A tyrosine at the start of a helix, beside a proline and not far from a run of glutamates, marks this site on a bacterial ferritin-like diiron domain-containing protein.

The target: MANQLIDLLNKVLEQEHACAIRYATHAAMVSGPYAEAVAARFKEIAGDEIMHAEMLRDRIITLGGVPSMQVSADDLKHGDNLETMLNINIAEEKHAIKAYLAILKNIPADNIILHRTIEDIIRDEQEHLEELENLVAGH

The starting design, a 63-residue minibinder with two helices: MSRRRRERYRRRRRRRRIRIIALILRAIARLARRLRSGSEDPAEIIRQIAFLIRMLRFLIRRL

Structure prediction before any mutation:
């Protein structure tokens, strides 16, 4: 049970690092008259994902686990224009939220700090998703 | 990650969002000047301004 939870936490840790790389890469590649603003926002989201990784490492260590140093290759995707980048990032935010919701089901009821940690991450990911959907809807 | 570290991150995030709002406003101003010049397709410029306005409104609501 604890090993399964640690494995799930490590999987999302690997996804968070991949997500940070993806957003930073998209920020560097975005172009057009809105590129400066969008790049700045993507860089900020990448920073959020690095903070999530810190939070997950702390929880994994507290559970007696070893934090993974792997990066999820499946979450590393290029986009050649803003619309493709937005759609890729929307899909990955949805996948992340689903993964975190599954983790919530595996948290012991008395581990309140881990539960709150995962809920806080879900709140951030939901905000990212809503922002991206708002941008793609009017393109 | 401790509560205090998260709070400092949120404060820095708020400051960065204010900076991004300034970037958006400058981009809108540049597009508005291009629209006034009359040398380009106004429909395309208006679509670009509309995109920036949606981005701006989202950030302001979450400031």
């Amino acid at each position: 049970m604890a090993n399964q939870l640690i494995d799930l936490l490590n999987k999302v840790l690997e996804q968070e690092h991949a997500c940070a790389i993806r957003y930073a890469t998209h920020a560097a590649m975005v172009s057009g008259p809105y590129a400066e603003a969008v790049a700045a926002r993507f860089k900020e989201i990448a920073g959020d994902e690095i903070m999530h990784a810190e939070m997950l490492r702390d929880r994994i260590i507290t559970l007696g686990g070893v934090p993974s140093m792997q990066v999820s290759a499946d979450d590393l995707k290029h986009g050649d224009n803003l619309e493709t980048m937005l759609n890729i990032n929307i899909a990955e935010e949805k996948h992340a939220i689903k993964a975190y919701l599954a983790i919530l089901k595996n948290i012991p009821a008395d581990n309140i700090i881990l539960h709150r940690t995962i809920e806080d991450i879900i709140r951030d990911e939901q905000e990212h998703l809503e922002e991206l959907e708002n941008l793609v809807a009017g393109h | 990650m401790s509560r205090r570290r998260r709070e400092r991150y949120r404060r820095r995030r708020r400051r960065r969002r204010i900076r991004i709002i300034a970037l958006i406003l400058r981009a809108i101003a540049r597009l508005a000047r291009r629209l006034r010049s009359g040398s380009e397709d106004p429909a395309e410029i208006i679509r670009q301004i509309a995109f920036l306005i949606r981005m701006l409104r989202f950030l302001i609501r979450r400031l």

Every structure and outcome here is a computational prediction, and none comes from an assay. Each step mutates the parent, the best binder so far.

## Step 1: R13S

What does R13S do in the binder's first helix? It is predicted to be neutral, and the parent stays. Arg13 forms a salt bridge with target Asp124, whereas serine only grazes target Glu44. That bridge appears dispensable.

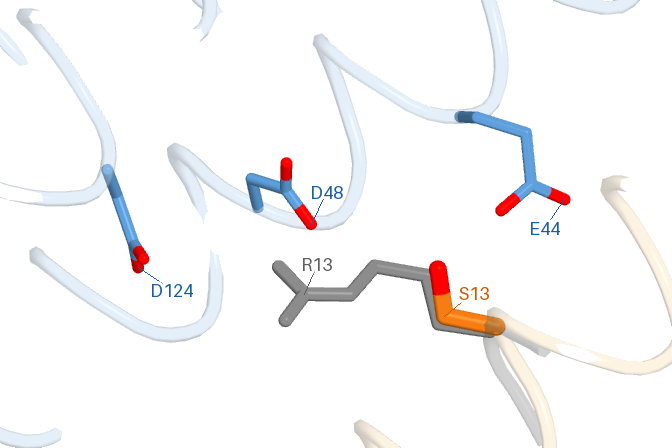
R13S near target Glu44, Asp48 and Asp124, with the old side chain gray, the new orange and target residues blue. These views use one predicted model apiece and draw its polar contacts as dashes; only those that persist from model to model count as bonds in the text.

## Step 2: Y9W and F51I

Suppose each helix takes a mutation, Y9W in the first and F51I in the second? Predicted binding is weaker. Trp9 keeps target Met51 and adds a hydrogen bond to Asp48. But where Phe51 lies against target Tyr34, Val38, Leu82 and Leu135, isoleucine reaches only Tyr34, a loss that may outweigh the gain.

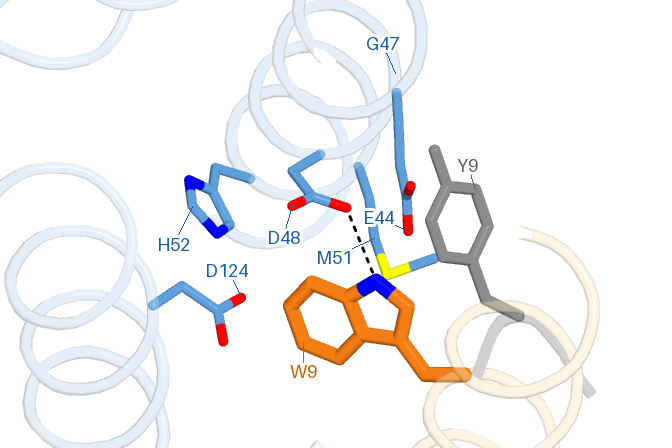
Y9W among target Asp48, Met51 and Asp124.

## Step 3: F51Y and M55E

How does the second helix respond to F51Y with M55E? The modelled interface deteriorates sharply, and the binder cannot be placed reliably. In the parent, Met55 nestles against target Ala37, Val38, Arg41 and Leu135. Burying a charge in that largely nonpolar patch is probably costly, though the tyrosine may contribute.

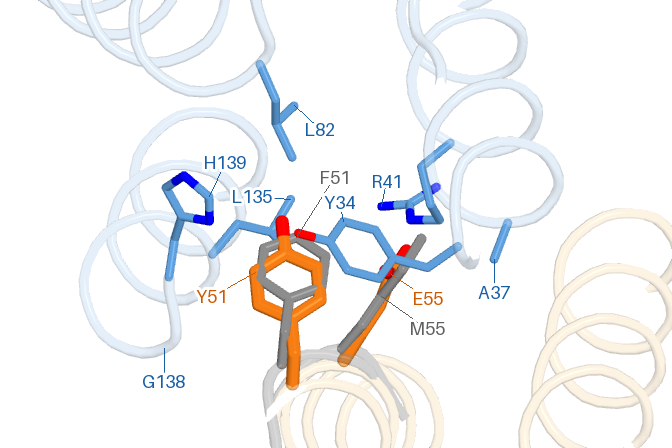
F51Y and M55E with target Tyr34, Arg41 and Leu135.

## Step 4: L23A and F51Y

And if F51Y comes with L23A instead? The pair is predicted to be deleterious. In the first helix, Ala23 keeps target Glu36 but loses Ala37. Tyr51 trades target Val38 and Leu82 for Gly138, His139 and a hydrogen bond to the Leu135 backbone, while binder Arg54 loses two hydrogen bonds. Either mutation could be responsible.

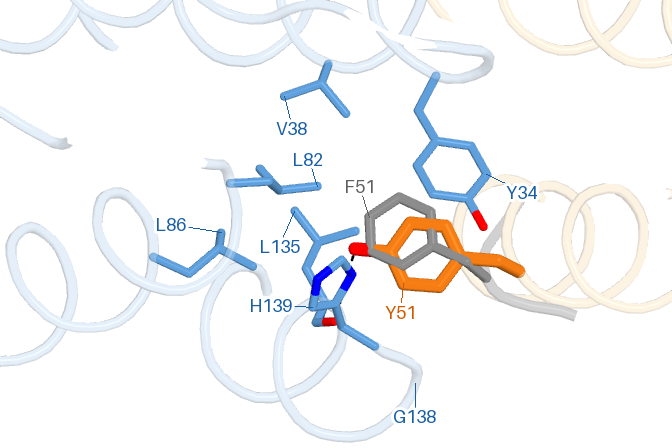
F51Y beside target Tyr34, Leu135, Gly138 and His139.

## Step 5: R17Y and R19D

What follows when R17Y and R19D remove two first-helix arginines? By the model, the design is less likely to bind. Tyr17 rests against target Arg41 and Glu44 but gives up arginine's salt bridges to Glu44 and Glu127. Binder position 19 has no lasting contact in either form, although its new negative charge may suit this acidic site poorly.

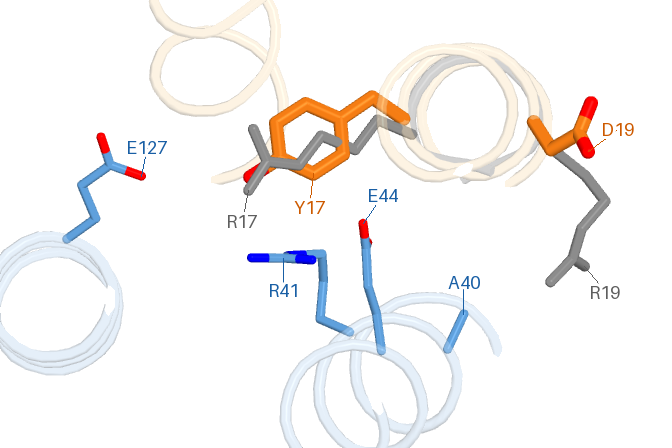
R17Y and R19D with target Arg41, Glu44 and Glu127.

## Step 6: F58R

Phe58, on the binder's second helix, faces glutamates, so what should we expect of F58R? Predicted binding weakens. The ring lies across target Glu127, Glu130 and Glu131. Arginine gains a salt bridge to Glu130 and a hydrogen bond to the Glu127 backbone, but binder Arg17 loses its bridge to Glu127. Glutamates have nonpolar stems, which a phenyl ring may cover better.

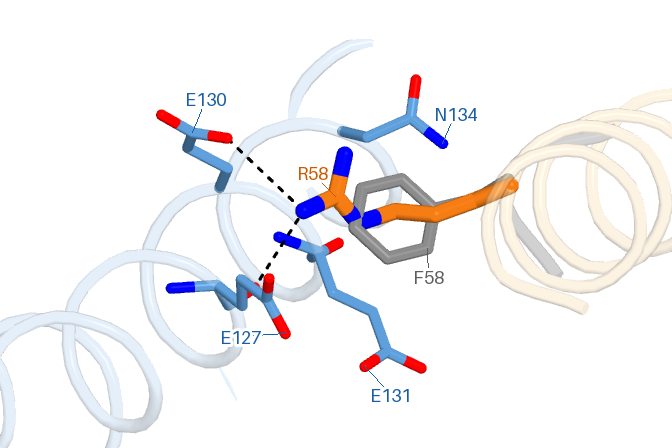
F58R facing target Glu127, Glu130 and Glu131.

## Step 7: M55D

What about M55D alone? This mutation is predicted to be deleterious. Aspartate pairs with target Arg41 and still touches Leu135, but loses methionine's contacts with Ala37 and Val38. A salt bridge apparently does not repay the lost nonpolar packing.

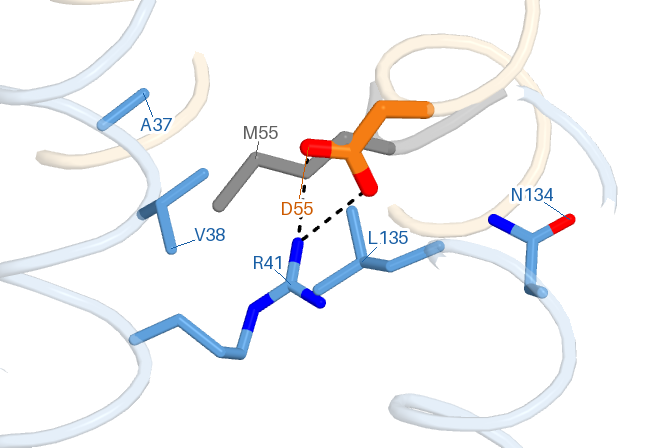
M55D among target Ala37, Val38, Arg41 and Leu135.

## Step 8: L23P and F58H

Where do L23P and F58H lead? The modelled interface deteriorates. Pro23 exchanges target Ala37 for Ala40, and His58 retains only Glu131 of the three target glutamates. Proline also tends to disrupt helices, so both mutations are suspects.

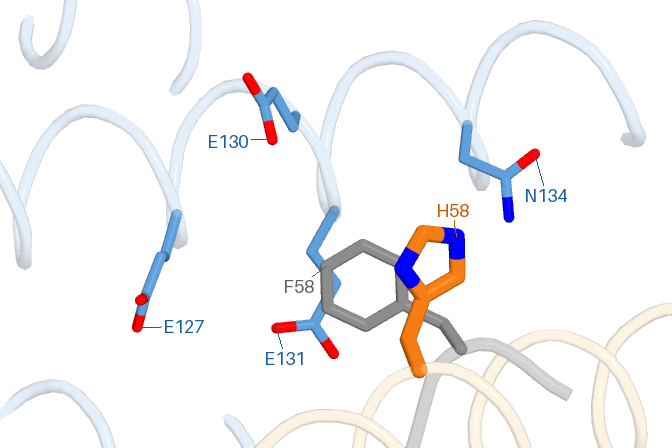
F58H near target Glu127, Glu130 and Glu131.

## Step 9: R17K and F58H

Does F58H fare differently alongside R17K? No, predicted binding is again weaker than the parent's. Lys17 keeps the bridge to target Glu127 but not Glu44, and His58 loses Glu127. Arginine's broad tip may span two partners more easily, though this pair cannot isolate that effect.

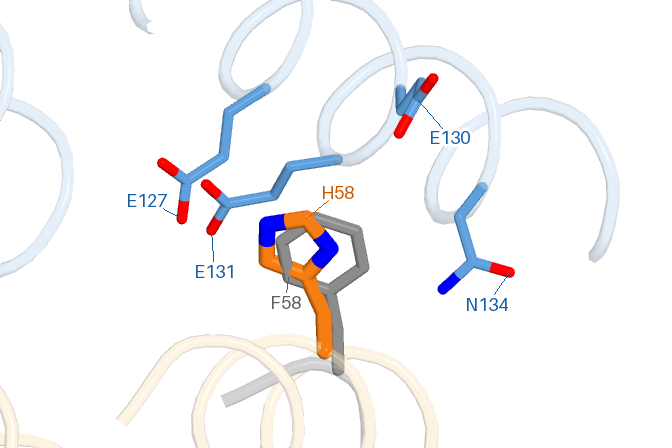
F58H with target Glu130, Glu131 and Asn134.

## Step 10: Y9R and F51L

What comes of Y9R with F51L? The modelled interface improves, and this design becomes the parent. Arg9 only brushes target Met51, where tyrosine rested. Leu51 holds target Tyr34 and Leu135 while releasing Val38 and Leu82, and binder Arg54 settles against Asn134. These contacts do not readily explain the gain, and neither mutation can claim it alone.

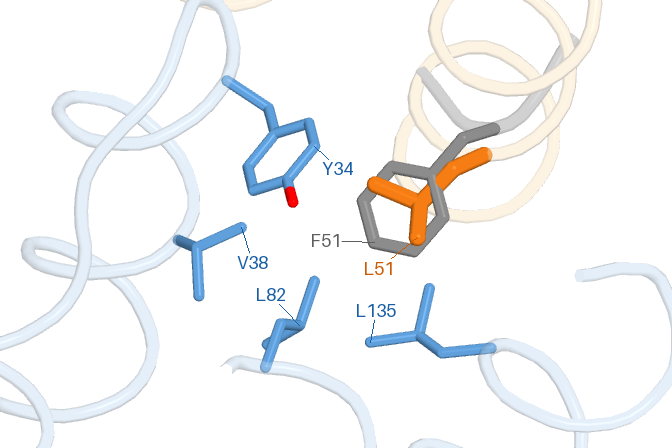
F51L among target Tyr34, Val38, Leu82 and Leu135.

## Step 11: F58H

How does F58H behave by itself in the new parent? It makes binding less likely, by the model. Phenylalanine covers target Glu130 and Glu131, histidine only Glu131. The smaller, more polar ring seems to fit this surface less well.

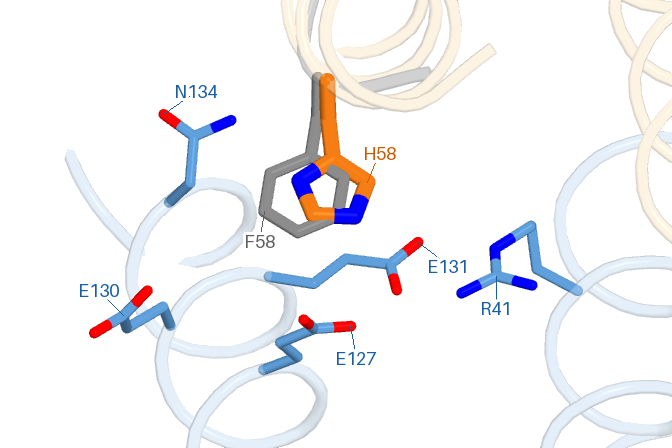
F58H beside target Arg41, Glu130 and Glu131.

## Step 12: L51V

What happens when L51V shortens the leucine? Predicted binding is weaker. Valine keeps target Tyr34 but misses Leu135, as isoleucine does in step 2. Both branch close to the backbone, a shape that may keep them from touching both partners.

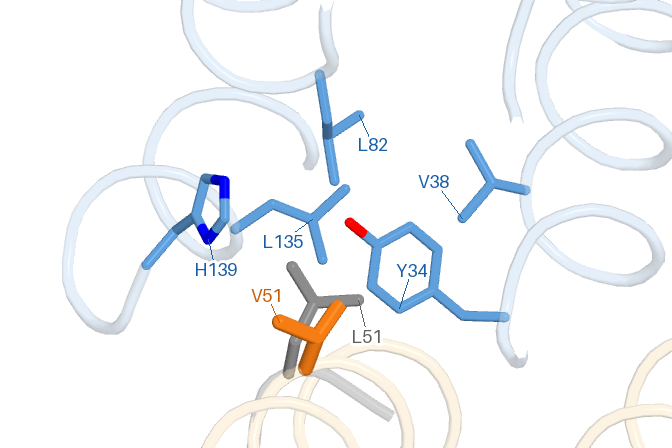
L51V with target Tyr34 and Leu135.

## Step 13: L23I

Does L23I, which merely moves a branch, matter? It is predicted to be beneficial and is carried forward. Both side chains lie against target Glu36 and Ala37, so the contacts leave the gain unexplained; a subtly better fit is one possibility.

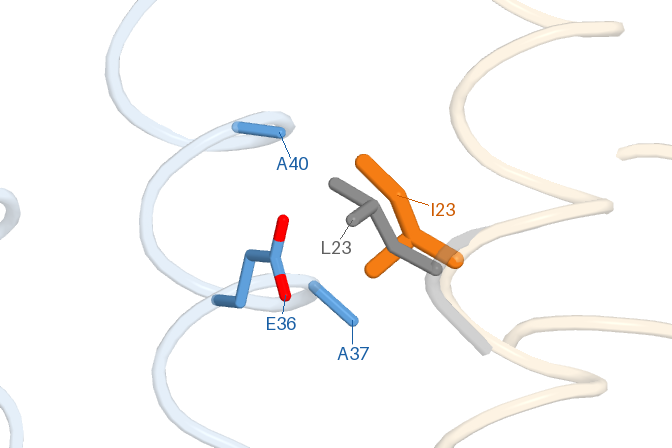
L23I against target Glu36, Ala37 and Ala40.

## Step 14: R54D

What does the charge reversal R54D do to the second helix? The modelled interface deteriorates. Arg54 hydrogen-bonds to the backbone of target Asn134 and Leu135, which aspartate scarcely reaches. The likely reason is that a short carboxylate cannot replace a long hydrogen-bond donor.

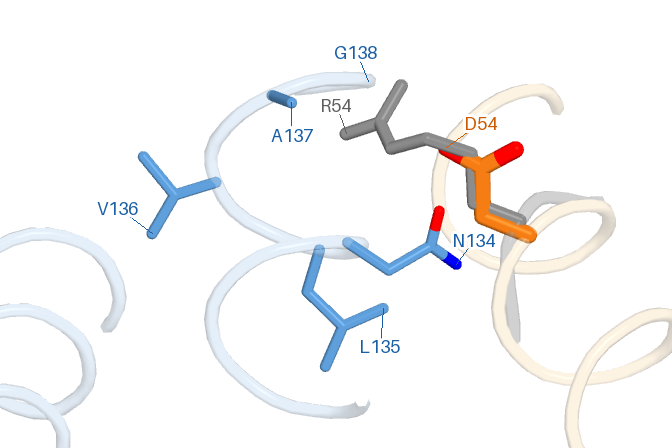
R54D near target Asn134, Leu135 and Gly138.

## Step 15: R16T and A27E

How do R16T and A27E play out in the first helix? Predicted binding is stronger, and both join the parent. Thr16 gives up a salt bridge to target Glu44. Where Ala27 hardly meets target Pro33, Glu27 lies against Tyr34 and Ala37 and hydrogen-bonds to the backbone of Glu36 and Ala37. Backbone amides at the start of a helix welcome a carboxylate, which may outweigh repulsion from Glu36, though the mutations are not tested separately.

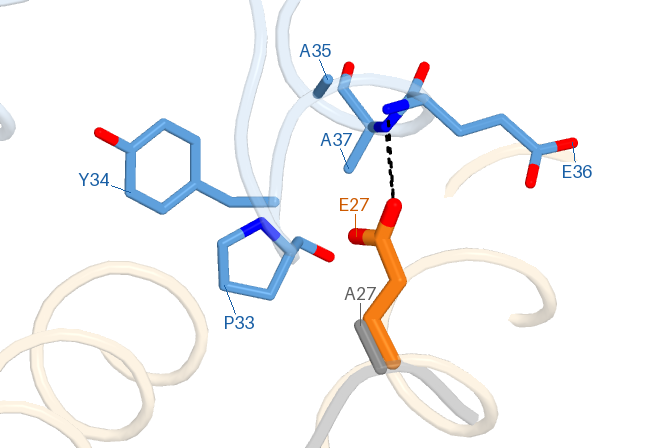
A27E beside target Tyr34, Glu36 and Ala37.

## Step 16: M55L and F58H

What if M55L accompanies F58H? The combination is predicted to be deleterious. Leu55 swaps target Val38 for Glu131, while His58 keeps Glu131 but loses Glu127, Glu130 and Asn134. Since F58H is unfavorable alone, leucine's own effect remains uncertain.

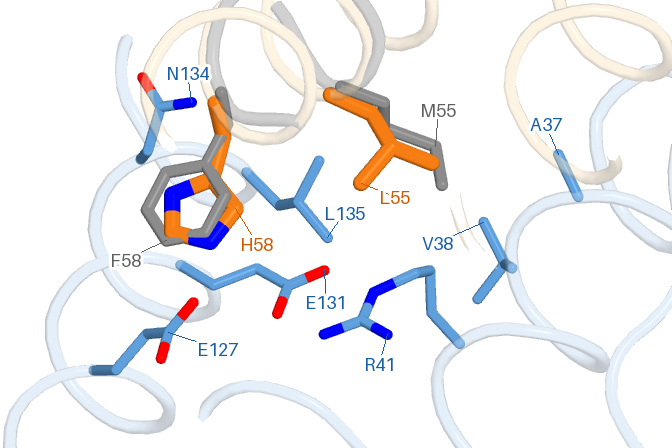
M55L and F58H with target Val38, Arg41, Glu131 and Leu135.

## Step 17: I24A and Q48D

What would you expect from I24A and Q48D, one on each helix? Predicted binding is about the same, so the parent stays. Binder position 24 only skims target Ala37 either way, and Asp48 meets target Pro33 and Tyr34 as glutamine does. Little seems to change at either spot.

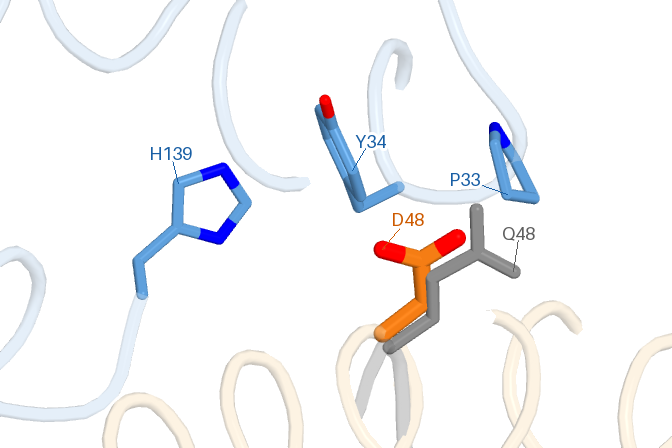
Q48D near target Pro33, Tyr34 and His139.

## What the target wants

The best design comes from step 15 and carries Y9R, R16T, L23I, A27E and F51L. Its predicted binding is far stronger than the starting design's, and its interface is modelled with confidence.

Its sequence: MSRRRRERRRRRRRRTRIRIIAIILREIARLARRLRSGSEDPAEIIRQIALLIRMLRFLIRRL

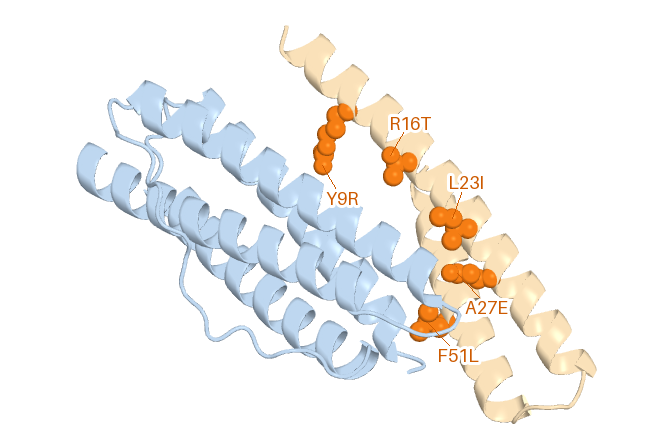
The final complex, with the target pale blue, the binder pale orange and side chains that differ from the start as orange spheres.

On the binder's second helix, the predictions favor nonpolar packing: Leu51 spanning target Tyr34 and Leu135, Met55 in the patch around target Ala37 and Val38, and Phe58 across the target's glutamates. Beside them, position 54 is best served by a long donor such as arginine, reaching the target backbone.

On the first helix, they favor isoleucine at 23 and, on the evidence of paired mutations, Arg17 between target Glu44 and Glu127, and Glu27 at the start of the target's Tyr34 helix. Binder Arg9 bridges to target Asp48 and Asp124 in the final model, while Arg13 and Arg16 appear replaceable.

The predictions disfavor acidic side chains at binder positions 54 and 55, histidine or arginine at 58, and valine at 51. Less certainly, they also disfavor isoleucine or tyrosine at 51 and alanine or proline at 23. Even on this acidic surface, they favor keeping a well-packed nonpolar side chain at 55 or 58 over trading it for a salt bridge.